# Shaping a nanobody against a DUF2922 protein

A phenylalanine sits in a loop just beyond a helix of the DUF2922 domain-containing protein from Bacillaceae, and the starting nanobody gathered aromatic side chains around it. From there the site ran along the partly acidic helix to neighbouring strands and loops.

Target sequence: MKTLELHFVTSAGKTARLTVEQPQEPVNPEEVKEAMQSIIDAGVFIDSEGNTYEEIKAARLVERTVTEYSLN

Starting nanobody: DVQLVESGGGLVQAGGSLRLSCAASGFTSSSIAEYWGRQAPGKGREWVSFIFVPAGYIAYASSVKGRFTISRDNAKNTLYLQMNNLKPEDTALYYCAKYTRSEDEPGAWSWGQGTQVTVSS

The predicted pose of the binder on its target:
Amino acid sequence: MKTLELHFVTSAGKTARLTVEQPQEPVNPEEVKEAMQSIIDAGVFIDSEGNTYEEIKAARLVERTVTEYSLN
Amino acid sequence: DVQLVESGGGLVQAGGSLRLSCAASGFTSSSIAEYWGRQAPGKGREWVSFIFVPAGYIAYASSVKGRFTISRDNAKNTLYLQMNNLKPEDTALYYCAKYTRSEDEPGAWSWGQGTQVTVSS
């Protein structure tokens, strides 16, 4: 399962992250940028401390692999 | 802009389900991004879910992930929020927003007035 992480800089200068599960591939960077800009322009995305999302920082496509070991 | 109308709110017992709708009336334009947000009395504004329509990117706030599902009907330009396993903490005014762009206008947000969801314990 892959996730697309959208990283923003908040009004407090910290990083906030939104996660898109199972993004449609191939991922188009221009579409990602437009989505992130729309989030900034909306002004309704805030972190737990009330800081708004103000700048695009990064976008990452992340794939997690889990190997489970039996410990019986 | 009064062209977005939310519906589907109401009073529900904890553990119950509701489906919210956000209908755009009249003018049809390309929707790029769509949101559900909520605000409880005496609390800060909280985003709930987002969809970026061209690429189908969907995100949820951690407080609702696994319980709420955003979707849309492209033919009707209608946004939905399916809310399952509702908790008293979900009590809030739920509002939708749509970010649209046309060939003649830069992108702009339109906001609904909201629909009340109340979850009793």

All structures and binding effects here were predicted by computation, not measured. Numbering is sequential along each chain rather than by an antibody scheme. Each round mutated the current lead, the best nanobody up to that point.

## CDR1 and CDR2 across the site

In round 1, predicted binding strength for the Y35→W/F52→H variant seemed level with that of the starting design. In CDR1, W35 kept the tyrosine's contact with that loop phenylalanine, target F45, but lost target V44. In CDR2, F52 had rested against the target helix at E31, E34 and A35; histidine retained A35 and hydrogen-bonded to E34, while binder A55 picked up E31. Gains and losses may have cancelled, and neither mutation was kept.

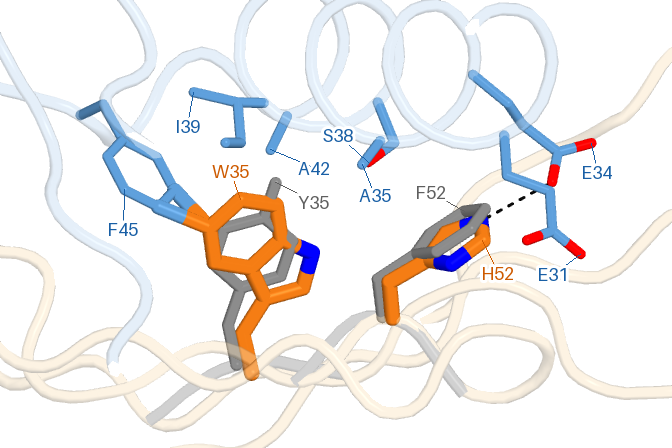
Y35→W/F52→H near target E31, E34, A35 and F45, with old side chains gray, new ones orange and target residues blue. Only one of the repeated predictions is pictured each time, with dashes for its possible hydrogen bonds; the description keeps to bonds found in a majority of the models.

Carrying F52→E, the binder of round 2 was predicted to bind worse than the current lead. No reliable pose emerged, but replacing a ring with a carboxylate beside target E31 and E34 probably traded packing for repulsion.

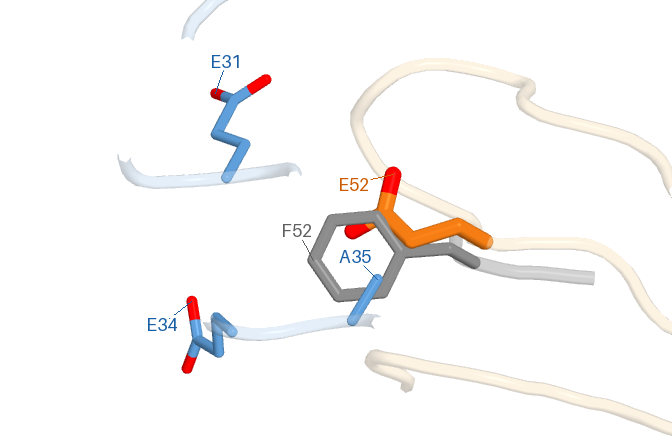
F52→E beside target E31, E34 and A35.

Against the target, the Y57→N form of round 3 performed worse in the predictions. The CDR2 tyrosine had covered a hydrophobic patch formed by target L4, V20, P23 and V32. Asparagine could not be placed with confidence and was plausibly too short and polar for that surface.

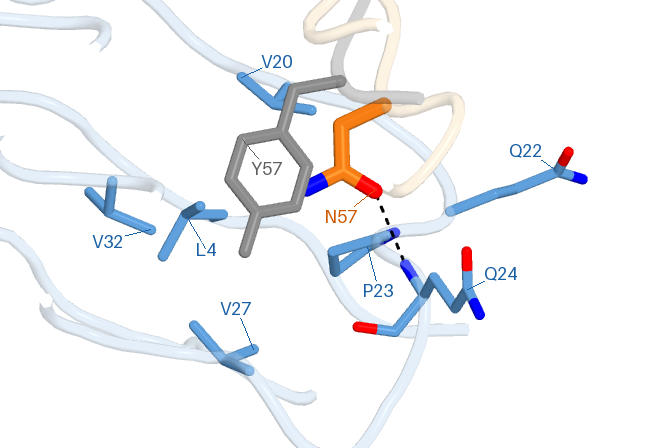
Y57→N with target L4, V20, P23 and V32.

In round 4, computed binding strength for P54→L/Y57→E seemed lower than for the lead. P54, in CDR2, had only grazed target E31, and the variant's pose was uncertain. A charge on the hydrophobic patch could have been costly, although the loss of proline's rigidity might also have contributed.

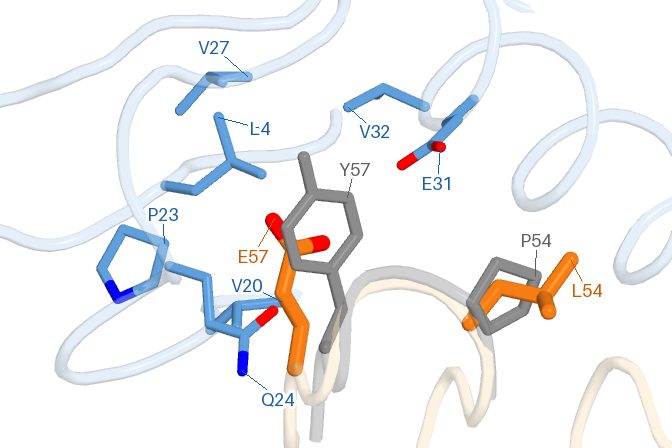
P54→L/Y57→E with target L4, V20, P23, E31 and V32.

With Y35→D in round 5, the binder was expected to bind much like the lead, which stayed in place. Aspartate scarcely reached target V44 and F45, where tyrosine had packed, suggesting that this ring contributed little.

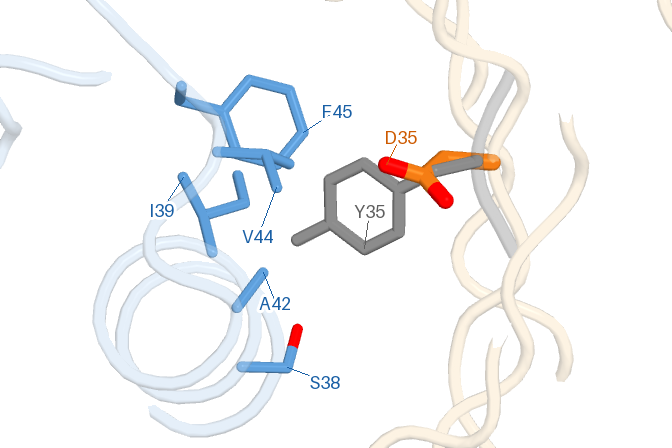
Y35→D near target A42, V44 and F45.

The F52→L form of round 6 performed worse than the lead in the modelling and gave no dependable pose. Leucine is hydrophobic and uncharged, so the result hinted that the target helix around E31, E34 and A35 preferred a flat ring, as phenylalanine and histidine both offered.

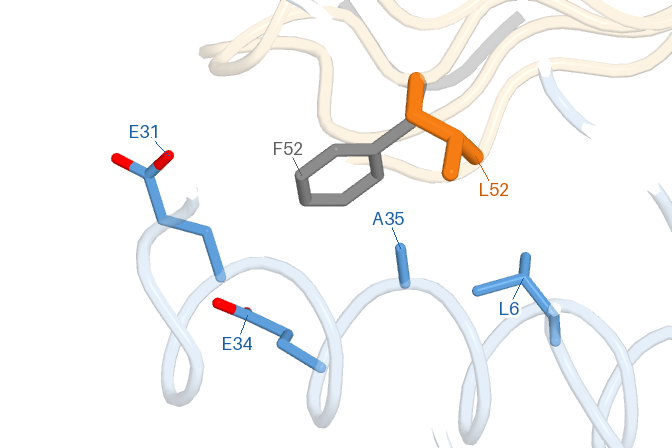
F52→L beside target E31, E34 and A35.

## The target strands and the adjoining helix

In round 7, predicted affinity for A59→E/Y99→E fell below the lead's. A59 in CDR2 had brushed target strand residues T19 and V20, and Y99 in CDR3 had brushed target S38. Extra negative charge may have suited this acidic site poorly, but there was no trustworthy pose, and neither mutation could be singled out.

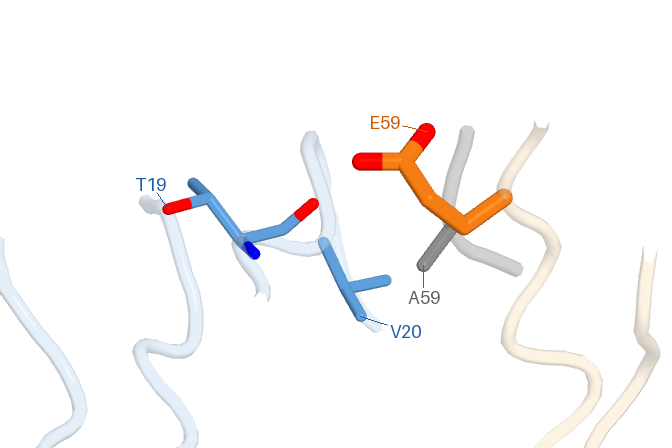
A59→E beside target T19 and V20.

Carrying Y57→M, the binder of round 8 was modelled as binding about as well as the lead and was not adopted. Methionine kept target V20 and reached A35 but gave up L4, P23 and V32; binder W111 also lost target A42. A flexible hydrophobic chain apparently could stand in for tyrosine where asparagine could not.

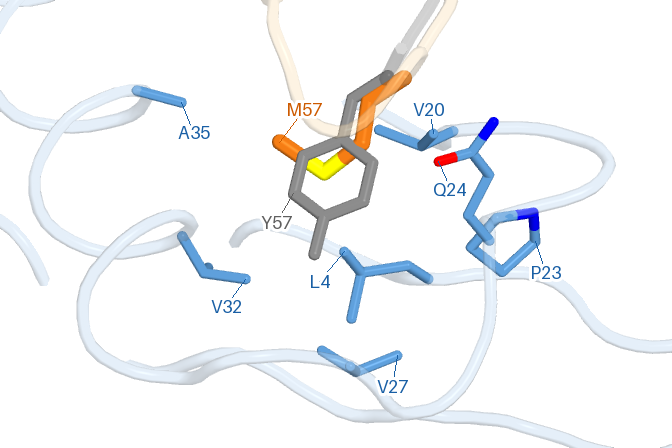
Y57→M with target L4, V20, P23, V32 and A35.

In round 9, the A59→H form was predicted to perform worse than the lead. Its pose was unresolved, but both larger replacements for this alanine had now accompanied a decline, suggesting limited room beside target T19 and V20.

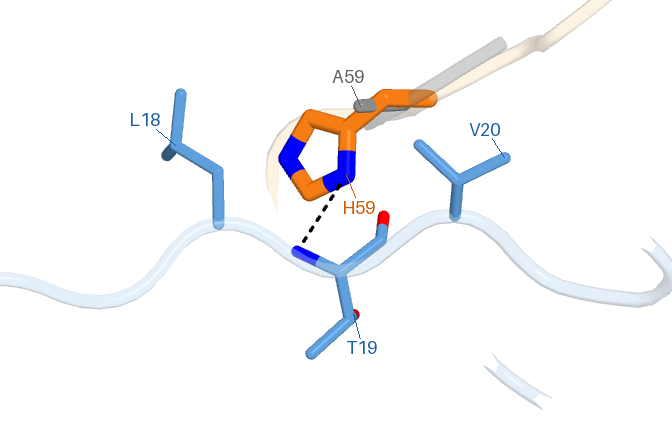
A59→H beside target L18, T19 and V20.

## CDR2 at the start of the helix

In round 10, computed binding strength for A55→R/Y57→W seemed far higher, and this variant became the lead. A55 had hardly met target Q24 and E31, whereas arginine lay against E31 and formed a salt bridge with it. Tryptophan preserved the tyrosine's hydrophobic contacts, added target V27 and E31, and hydrogen-bonded to the backbone of target Q24. Binder W111 lost target A42. Both the complementary charge and the broader ring plausibly helped, though this round could not separate them.

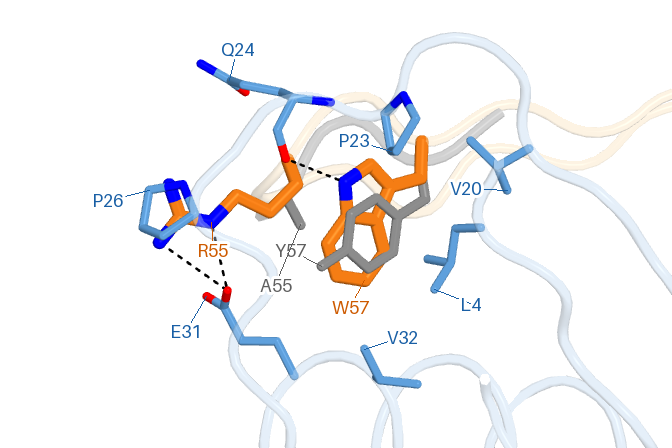
A55→R/Y57→W with target L4, V20, P23, Q24, E31 and V32.

With F52→Y added in round 11, the binder was predicted to bind better still and took over as lead. Tyrosine maintained the packing against target E31, E34 and A35 and added a hydrogen bond to E34. Its hydroxyl apparently supplied a polar partner without sacrificing the ring.

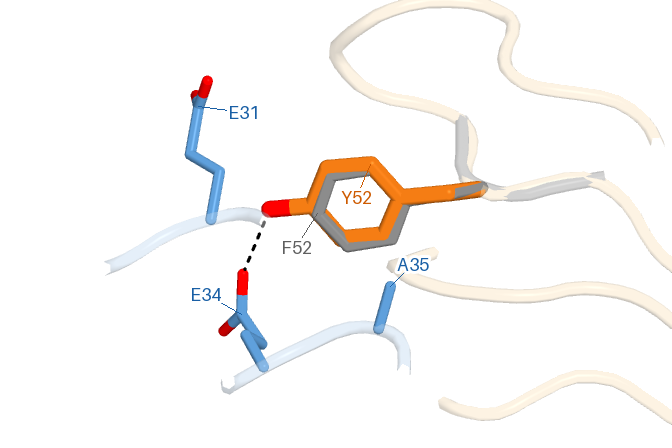
F52→Y beside target E31, E34 and A35.

Against the target, the W57→I form of round 12 performed far worse in the predictions. No convincing pose was found. Although hydrophobic, the short, branched isoleucine presumably could not span the patch from target L4 to V32, and its side chain had no donor for the Q24 backbone.

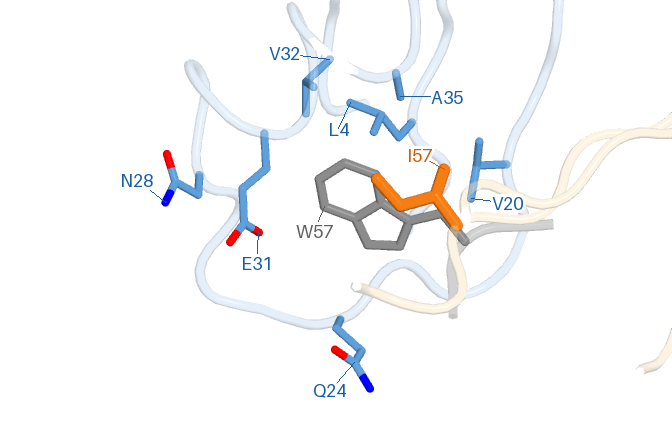
W57→I with target L4, V20, Q24, E31 and V32.

In round 13, modelled binding strength for R55→G seemed far lower than for the lead. In that lead, arginine had paired with target E31 and also hydrogen-bonded to the backbone of target E25 and P26. Glycine left only glancing contact with Q24 and E31, and binder W57 lost its bond to Q24. The arginine thus appeared to matter in its own right, perhaps partly by steadying the tryptophan.

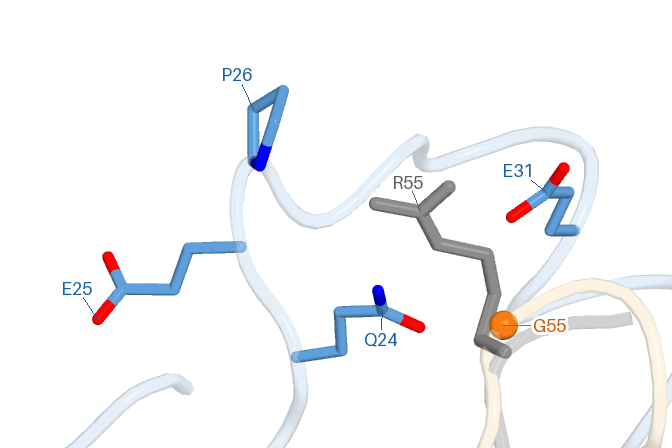
R55→G near target Q24, E25, P26 and E31.

## CDR3 along the helix

Carrying Y99→R, the binder of round 14 was expected to bind better and became the lead. Tyrosine had by then settled against target S38. Arginine kept that contact, hydrogen-bonded to the serine, and reached target D41 to pack and form a salt bridge. Its length and charge seemed well matched to this acidic end of the helix.

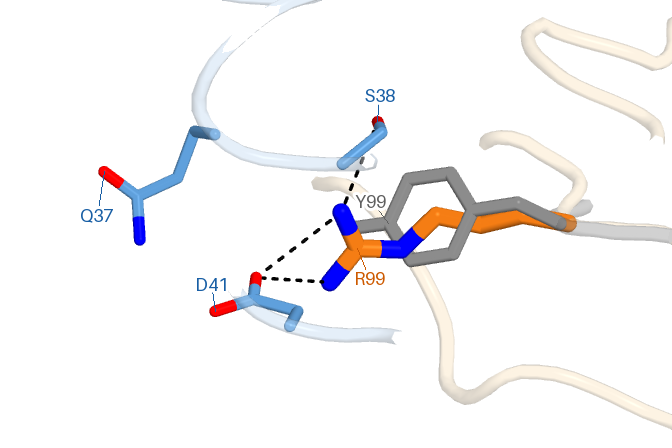
Y99→R beside target Q37, S38 and D41.

In round 15, the W109→Y form was computed to perform worse than the lead. The CDR3 tryptophan had lain against target S38 and A42, bonding to the S38 backbone. Tyrosine bonded to both backbones and packed against D41 and A42. Elsewhere, binder Y35 exchanged contact with target V44 for a bond to the S38 backbone, and binder F50 and W57 gained target A35. These contacts did not readily explain the decline.

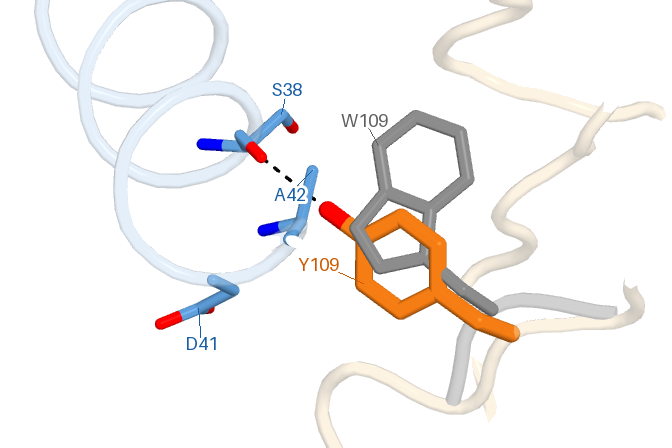
W109→Y beside target S38, D41 and A42.

Predicted binding strength for R55→G/R101→G, in round 16, seemed lower than for the lead. The salt bridges from R55 to target E31 and from CDR3 residue R101 to target E34 both vanished. New packing by binder W57, A59 and W109, on target A35, L18 and D41 respectively, apparently did not compensate. Because R55→G alone had badly hurt an earlier lead, the role of R101 remained unclear.

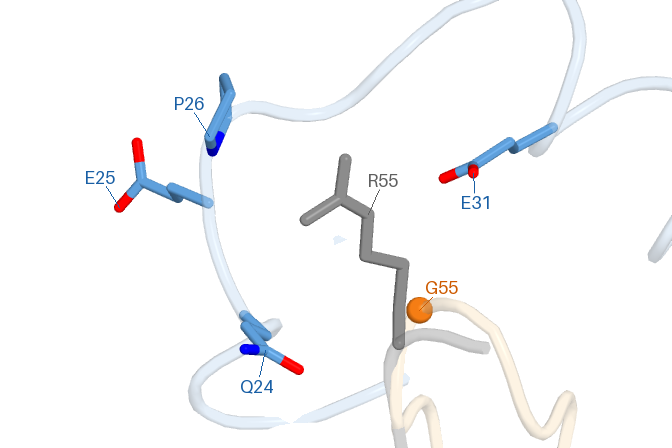
R55→G near target Q24, E25, P26 and E31.

## The phenylalanine loop

With Y35→F/F50→R in round 17, the binder was predicted to bind far worse than the lead. Y35 had contacted target A42, V44 and F45, but phenylalanine held only A42. In CDR2, F50 had contacted target I39 and F45, but arginine held only I39. Binder R99 also lost its hold on target S38, and W109 its bond to that backbone. Since position 35 had tolerated aspartate earlier, a charge in the hydrophobic surroundings of position 50 was the likelier cause, though it was never tested alone.

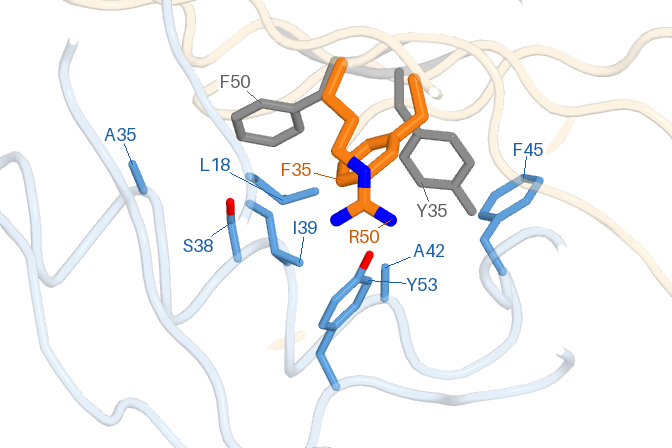
Y35→F/F50→R with target S38, I39, A42 and F45.

## The whole interface

The best design was the lead from round 14, which carried F52→Y/A55→R/Y57→W/Y99→R. It had a confidently modelled interface and was predicted to bind far better than the starting nanobody.

Final nanobody: DVQLVESGGGLVQAGGSLRLSCAASGFTSSSIAEYWGRQAPGKGREWVSFIYVPRGWIAYASSVKGRFTISRDNAKNTLYLQMNNLKPEDTALYYCAKRTRSEDEPGAWSWGQGTQVTVSS

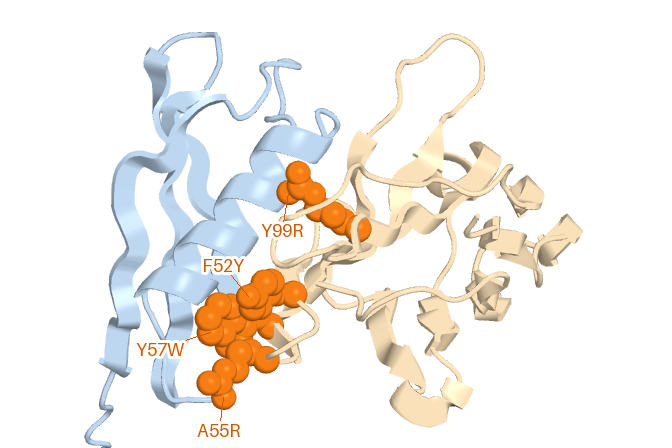
The final complex, with the target pale blue, the binder pale orange and side chains that differ from the start as orange spheres.

The predictions favored aromatic packing bordered by positive charge. On the binder, this meant a broad tryptophan at 57 for the hydrophobic patch, a hydrogen-bonding ring at 52 for target E34, and arginines at 55 and 99 for target E31 and D41. Tryptophan was preferred to tyrosine at 109, while binder W47, F50 and the more tolerant Y35 covered target F45. The predictions disfavored acidic or aliphatic replacements at 52, short polar or branched side chains at 57, glycine at 55, bulk at 59 and, less certainly, charge at 50.